User: How does a binder grip a surface made mostly of small and polar side chains, where water competes for every hydrogen bond? The target is a MucBP domain-containing protein from Bacilli.

Target sequence: VTFTYTRNVENAGDITVNYVDTEGAVIHDPQTVSGKIGEAYDVSTEEYKLEIDGYTLDEGQLPTNMTGTFSTQPQNVTFTYTRNV

Starting minibinder: SEELRKAVAEAIAAWAKEVEANPDATEEERKLARRLRIQGKVFAQTGYPPEAFQSREVRRLLGRLFKKDLSPEQVREFEDFMREQGLELLDN

The two are predicted to dock like this:
């Protein structure tokens, strides 16, 4: 017997990785990470913790949730940058 | 709502200015003030739930600030926002 899924209940809420400056302006398009509930995620890697021309990552604003586990709720991870002079 | 987010950011900014002006503020308090001021601005501009709001210490602080600066209805709206995001509610 073949079952057709109408929704994927194993899929977690997405991780949205946001990139802003210290005034709240969006300086890079967000990225999305998907996974299954209970799986680990890690957005501290260079793929997600971006080097952005004209900006320096603000180490004092690093999110504490760069690693963790997917859950039913969507999650936001926001990297904050200072605009270079 | 945008109005709520702006009110939240303004309450945090006012507190952060008090910390910055207080010669007796600790280094840790000054760091927290800068962190929350920036995350409040980001919240107001984007609606992204601030990561710092997951901290019990921060939620306790917000509870005190919001009782002073926000209406009871606005506080309820913020608590509903927290619940919808899967975050723990304010500590009183």
């Amino acid at each position: 017997v073949t079952f057709t899924y109408t929704r994927n209940v194993e899929n977690a809420g997405d991780i949205t990785v946001n990139y802003v400056d210290t005034e709240g302006a969006v300086i890079h398009d967000p990225q999305t990470v998907s996974g299954k509930i209970g799986e680990a995620y890690d957005v501290s890697t260079e793929e997600y913790k971006l080097e952005i021309d004209g900006y320096t990552l603000d180490e004092g604003q690093l999110p504490t949730n760069m690693t963790g586990t997917f859950s039913t709720q969507p999650q936001n991870v926001t990297f904050t940058y200072t605009r270079n002079v | 709502s945008e109005e709520l987010r702006k009110a939240v950011a303004e309450a945090i900014a006012a507190w952060a200015k008090e910390v910055e002006a207080n010669p007796d503020a600790t280094e840790e308090e000054r760091k927290l003030a800068r962190r929350l001021r920036i995350q409040g601005k980001v919240f107001a501009q984007t609606g992204y739930p601030p990561e710092a709001f997951q901290s019990r210490e921060v939620r306790r602080l917000l509870g005190r600030l919001f009782k002073k600066d926000l209406s009871p209805e606005q506080v309820r709206e913020f608590e509903d926002f927290m619940r919808e995001q899967g975050l723990e509610l304010l500590d009183n």

Model: It lays its second helix and the following loop across the target's strands and loops. All structures and effects here are computed predictions, not measurements. Edited residues are always the binder's, and the partners they touch are the target's.

User: Take glycine in place of Tyr48, isoleucine in place of Leu65, glutamine in place of Glu79 and asparagine in place of Gln85.

Model: Tyr48 rests on Asn18, Gln85 grazes Gln73 and Pro74, and the others lack steady partners. This mutant is strongly disfavored, with no reliable placement on the target. Losing the ring may contribute.

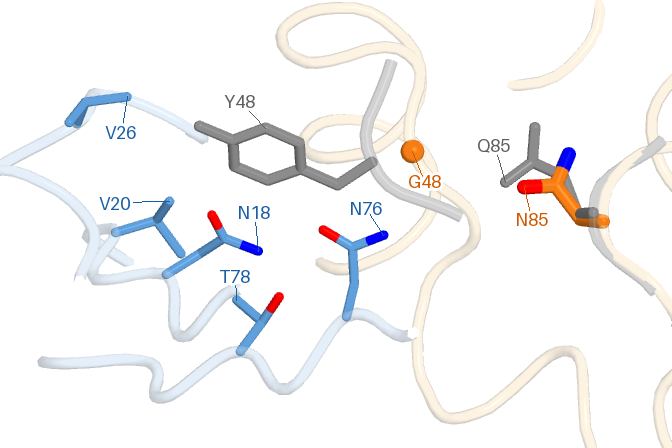
Glycine at 48 and asparagine at 85, overlaid on the baseline pose near target Asn18, with old side chains gray, new ones orange and target residues blue. Throughout, dashed lines are the polar contacts of just the one model drawn; the text goes by what most predictions agree on, which may be fewer bonds.

User: What about tyrosine in place of Arg35, glutamine in place of Ile38, and glutamate in place of both Lys41 and Tyr48?

Model: Arg35 hydrogen-bonds to the Gly60 and Leu62 backbone, Ile38 touches Thr22 and Gln61, Lys41 pairs with Glu23, and Tyr48 meets Asn18. Predicted affinity is far lower, and the binding mode is uncertain. Repulsion from target Glu23 is one plausible cause.

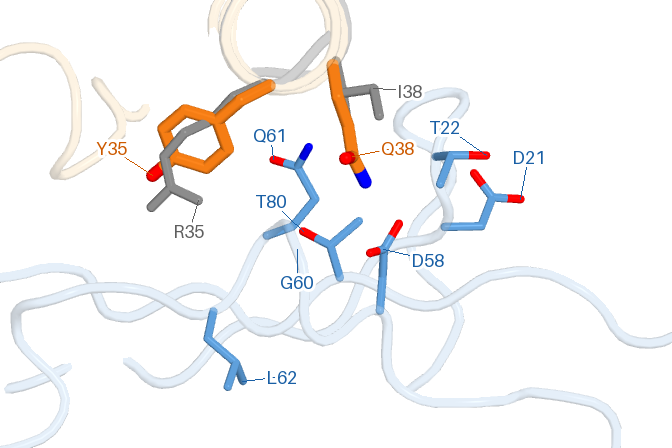
Tyrosine at 35 and glutamine at 38, overlaid on the baseline pose near target Thr22 and Gln61.

User: And methionine in place of Ile38, leucine in place of Gln45, phenylalanine in place of Tyr48 and alanine in place of Gln85?

Model: Gln45 lies against Gly24, and the others sit as described. The set is predicted to be very harmful. No dependable complex emerges to show why.

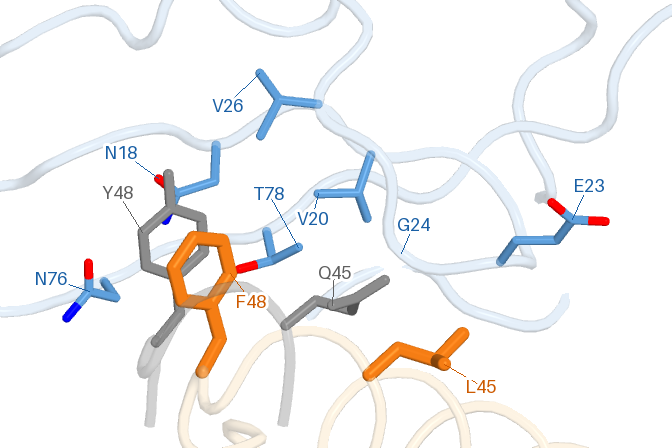
Phenylalanine at 48 and leucine at 45, near target Asn18 and Gly24.

User: Leucine in place of Pro49, aspartate in place of Glu51 and isoleucine in place of Leu65?

Model: Pro49 touches Asn76, while Glu51 lies against Pro63 and hydrogen-bonds to Thr64's backbone and side chain. The calculation favors this mutant, which becomes the baseline. Asp51 keeps those contacts, Leu49 and Ile65 have no steady partner, and binder Arg35 eases off Gln61. The shorter acid may hold Thr64 with less lost flexibility, though no edit is isolated.

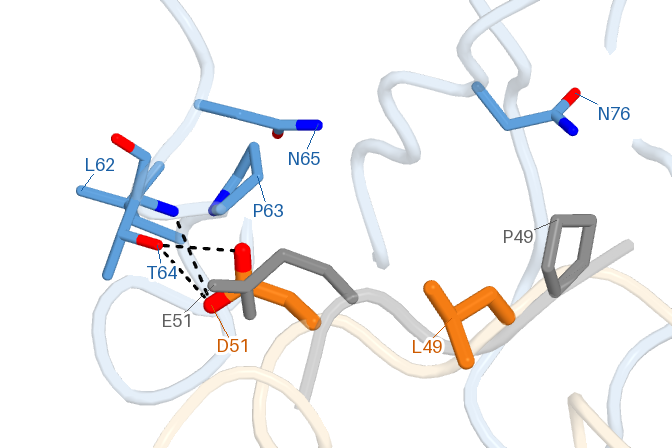
Aspartate at 51 and leucine at 49, near target Thr64 and Asn76.

User: Glutamate in place of Arg35, asparagine in place of Val42 and tryptophan in place of Tyr48?

Model: Arg35 now skims Gly60, Gln61 and Thr64, Val42 covers Val20 and Gly24, and Tyr48 hydrogen-bonds to Asn18. Predicted affinity falls sharply, leaving no trustworthy pose. Among other possibilities, a polar amide may suit target Val20 poorly.

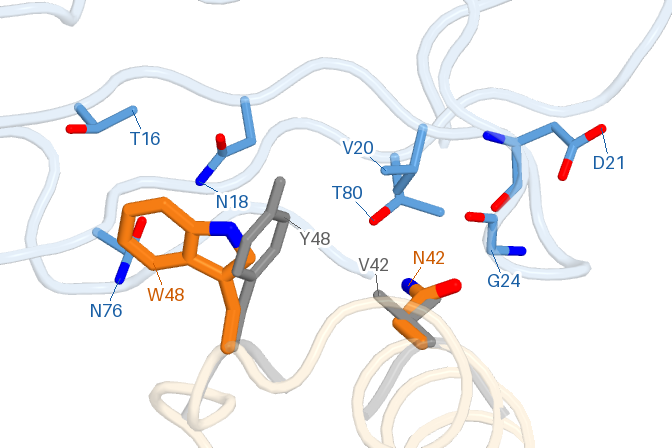
Asparagine at 42 and tryptophan at 48, overlaid on the baseline pose near target Val20 and Asn18.

User: Glycine in place of Lys41, tyrosine in place of Gln45 and glutamate in place of Asp51?

Model: The old residues meet Glu23, Gly24 and Thr64, respectively. This combination is heavily disfavored and cannot be placed with confidence. Glycine cannot form the salt bridge, which may be part of the cost.

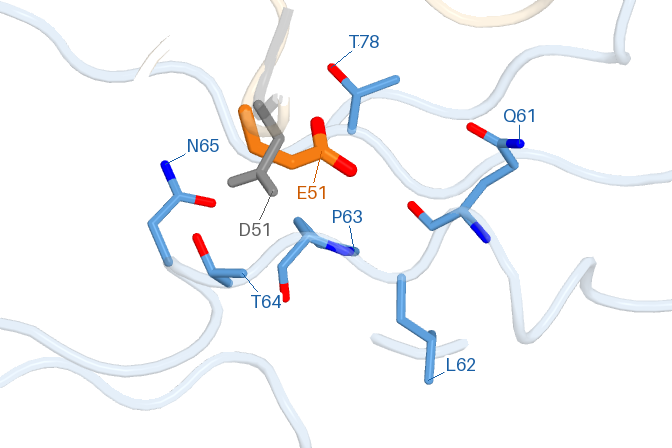
Glutamate at 51, overlaid on the baseline pose near target Pro63 and Thr64.

User: Asparagine in place of Arg34, arginine in place of Gln45 and glutamine in place of Tyr48?

Model: Arg34 forms a salt bridge with Asp58, while the others touch Gly24 and Asn18. Predicted affinity is much lower. The new contacts are uncertain, but removing a charge pair could matter.

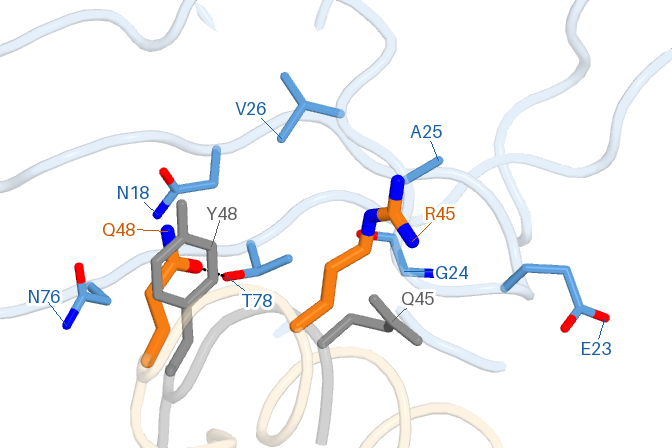
Glutamine at 48 and arginine at 45, near target Asn18 and Gly24.

User: What does glutamine in place of Arg35 do alone?

Model: Arg35 only brushes Gly60, Gln61 and Thr64. The edit is predicted to be harmful, although glutamine settles against Gln61. Arginine's charge may help near this acid-bearing target loop.

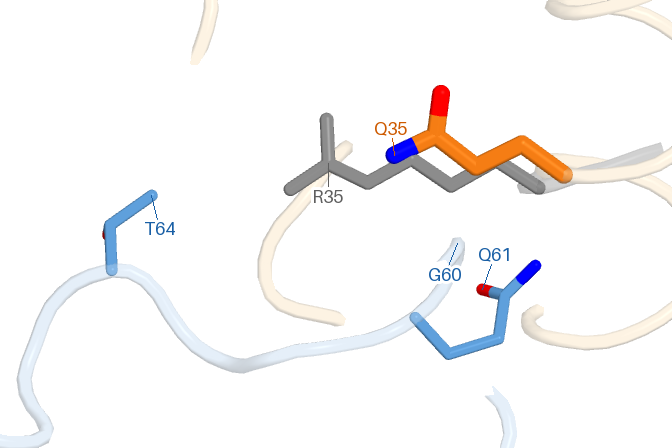
Glutamine at 35, near target Gly60 and Gln61.

User: Arginine in place of each of Tyr48, Asp69 and Glu79?

Model: Only Tyr48 has a steady partner, Asn18. The calculation strongly disfavors the mutant. Arg48 hydrogen-bonds to Asn18 and Asn76. Elsewhere, binder Arg35 gains a bond to Leu62's backbone and binder Gln39 loses one to Gln61. The new bonds may not repay stripping water from a charged group.

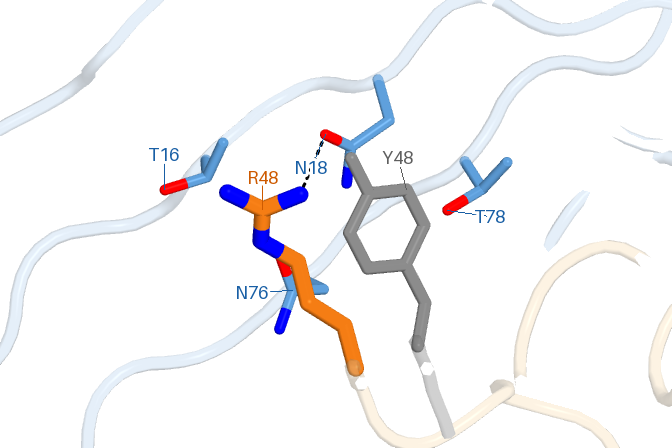
Arginine at 48, near target Asn18 and Asn76.

User: Leucine in place of Tyr48?

Model: Tyrosine both leans on Asn18 and hydrogen-bonds to it. Predicted affinity is higher, so leucine joins the baseline. It nestles against both Asn18 and Asn76, suggesting that fit matters more here than the hydrogen bond.

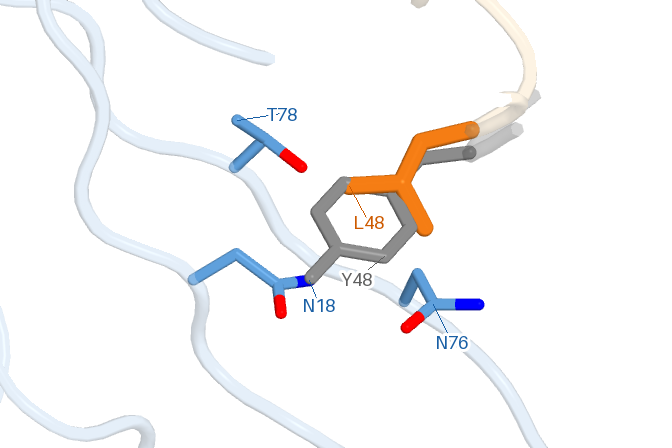
Leucine at 48, near target Asn18 and Asn76.

User: Tyrosine in place of Gln39, serine in place of Thr46 and glutamate in place of Asp51?

Model: Gln39 hydrogen-bonds to Gln61, Thr46 touches Gly24, and Asp51 holds Pro63 and Thr64. These edits are predicted to be very harmful. The binder shifts, Tyr39 and Ser46 lack steady partners, and Glu51 keeps only the bond to Thr64's backbone. Those losses probably outweigh binder Arg35's renewed contact with Gln61.

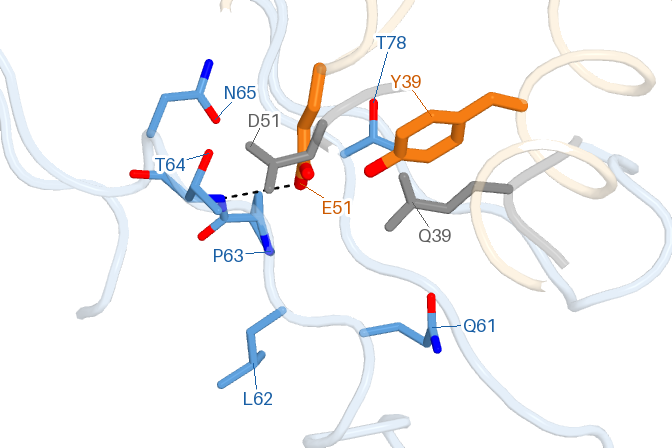
Glutamate at 51 and tyrosine at 39, near target Gln61 and Thr64.

User: Histidine in place of Leu48?

Model: Leucine spans Asn18 and Asn76. The calculation disfavors histidine, which keeps only Asn76. Binder Thr46 also leaves Gly24, while Arg35 gains Gln61. A flat, polar ring may fit this spot less well.

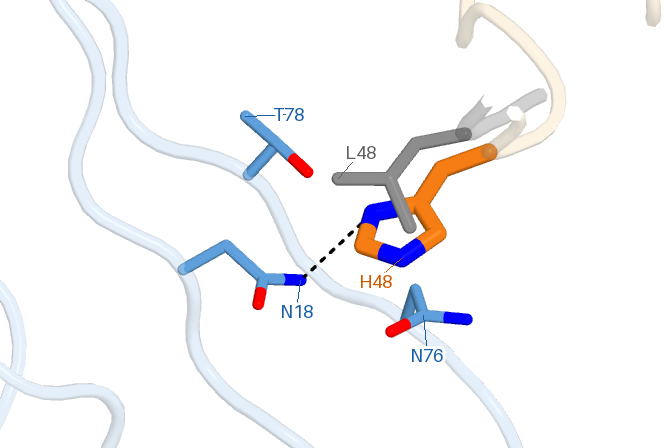
Histidine at 48, near target Asn18 and Asn76.

User: Tyrosine in place of Lys41?

Model: Lysine lies along Glu23 and pairs with its charge. Predicted affinity drops steeply. Tyrosine still touches Glu23 but forms no salt bridge, which points to charge as the important feature.

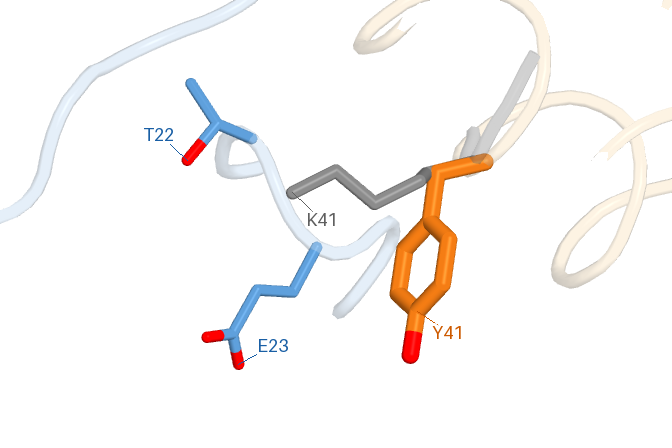
Tyrosine at 41, near target Thr22 and Glu23.

User: Valine in place of both Ile38 and Leu48, with isoleucine in place of Val42?

Model: Ile38 meets Thr22 and Gln61, Val42 covers Val20 and Gly24, and Leu48 spans the two asparagines. The mutant is strongly disfavored, with no convincing docked arrangement. All three stay nonpolar, so size and shape probably matter.

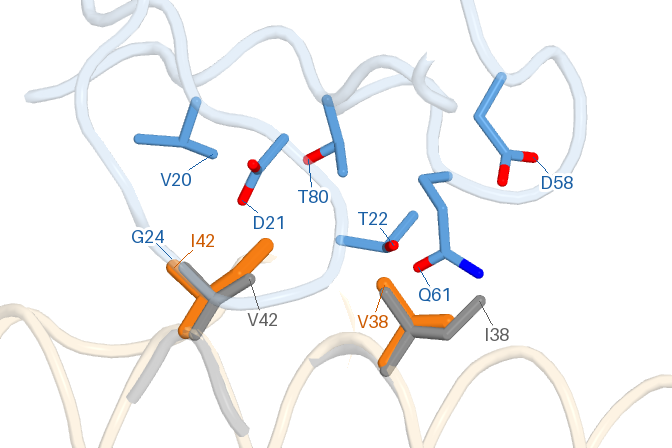
Valine at 38 and isoleucine at 42, overlaid on the baseline pose near target Val20 and Thr22.

User: Serine in place of Gly40, tyrosine in place of Phe43, and arginine in place of both Asp69 and Glu79?

Model: None steadily touches the target. Together the edits are predicted to be helpful, and all enter the baseline. The new residues also lack partners, so contacts do not explain the gain. Both arginines appeared in the disfavored Arg48 mutant, which casts suspicion on Arg48 there.

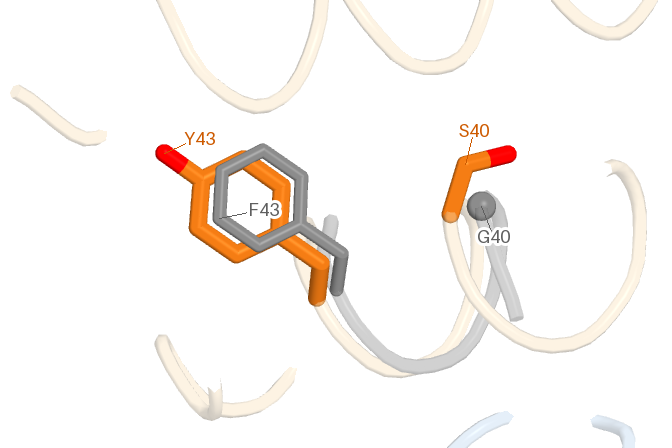
Serine at 40 and tyrosine at 43, with no target residue close enough to draw.

User: Phenylalanine in place of Arg35?

Model: In this baseline, Arg35 rests against Gln61. Predicted affinity is lower with phenylalanine, though it keeps that contact. As with glutamine, the missing charge may be responsible.

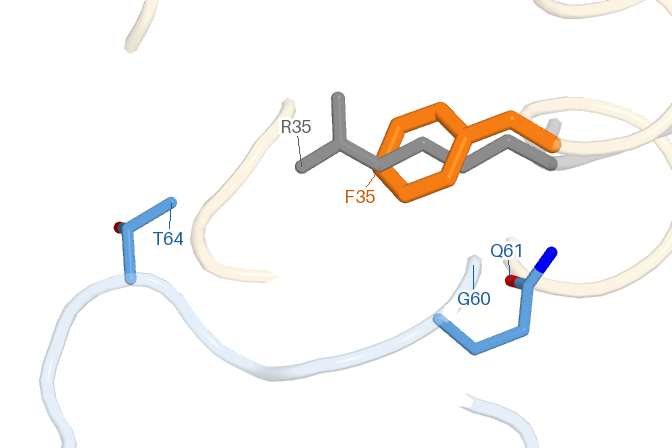
Phenylalanine at 35, near target Gly60 and Gln61.

User: Which design comes out best, and what does this target want?

Model: The best carries Ser40, Tyr43, Leu48, Leu49, Asp51, Ile65, Arg69 and Arg79. Its interface is confidently modelled, and its predicted affinity is far above the starting design's.

Final sequence: SEELRKAVAEAIAAWAKEVEANPDATEEERKLARRLRIQSKVYAQTGLLPDAFQSREVRRLLGRIFKKRLSPEQVREFRDFMREQGLELLDN

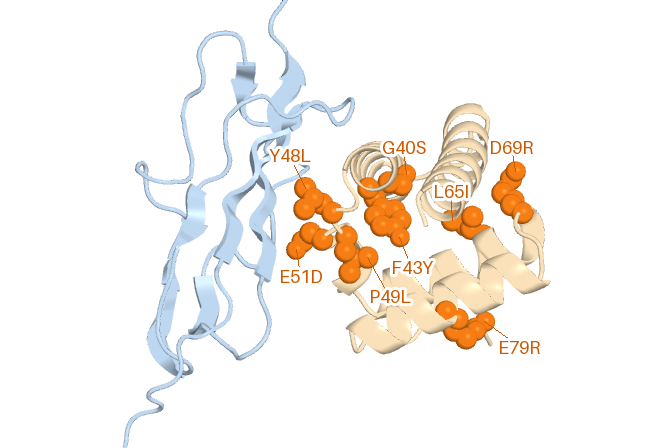
The final complex, with the target pale blue, the binder pale orange and side chains that differ from the start as orange spheres.

The predictions favor positive charge on the binder's second helix: Lys41 against target Glu23, Arg35 beside target Gln61 and, less certainly, Arg34 against target Asp58. In the following loop, they prefer leucine at 48 to tyrosine or histidine for covering target Asn18 and Asn76.

On evidence from combined edits only, they also favor keeping the binder's nonpolar Ile38 and Val42 over target Thr22 and Val20, its Gln39 and Gln45 at target Gln61 and Gly24, and a short acid at 51 for target Thr64. They argue against removing those positive charges, reshaping several packing residues at once, or trading a close fit at 48 for extra hydrogen bonds.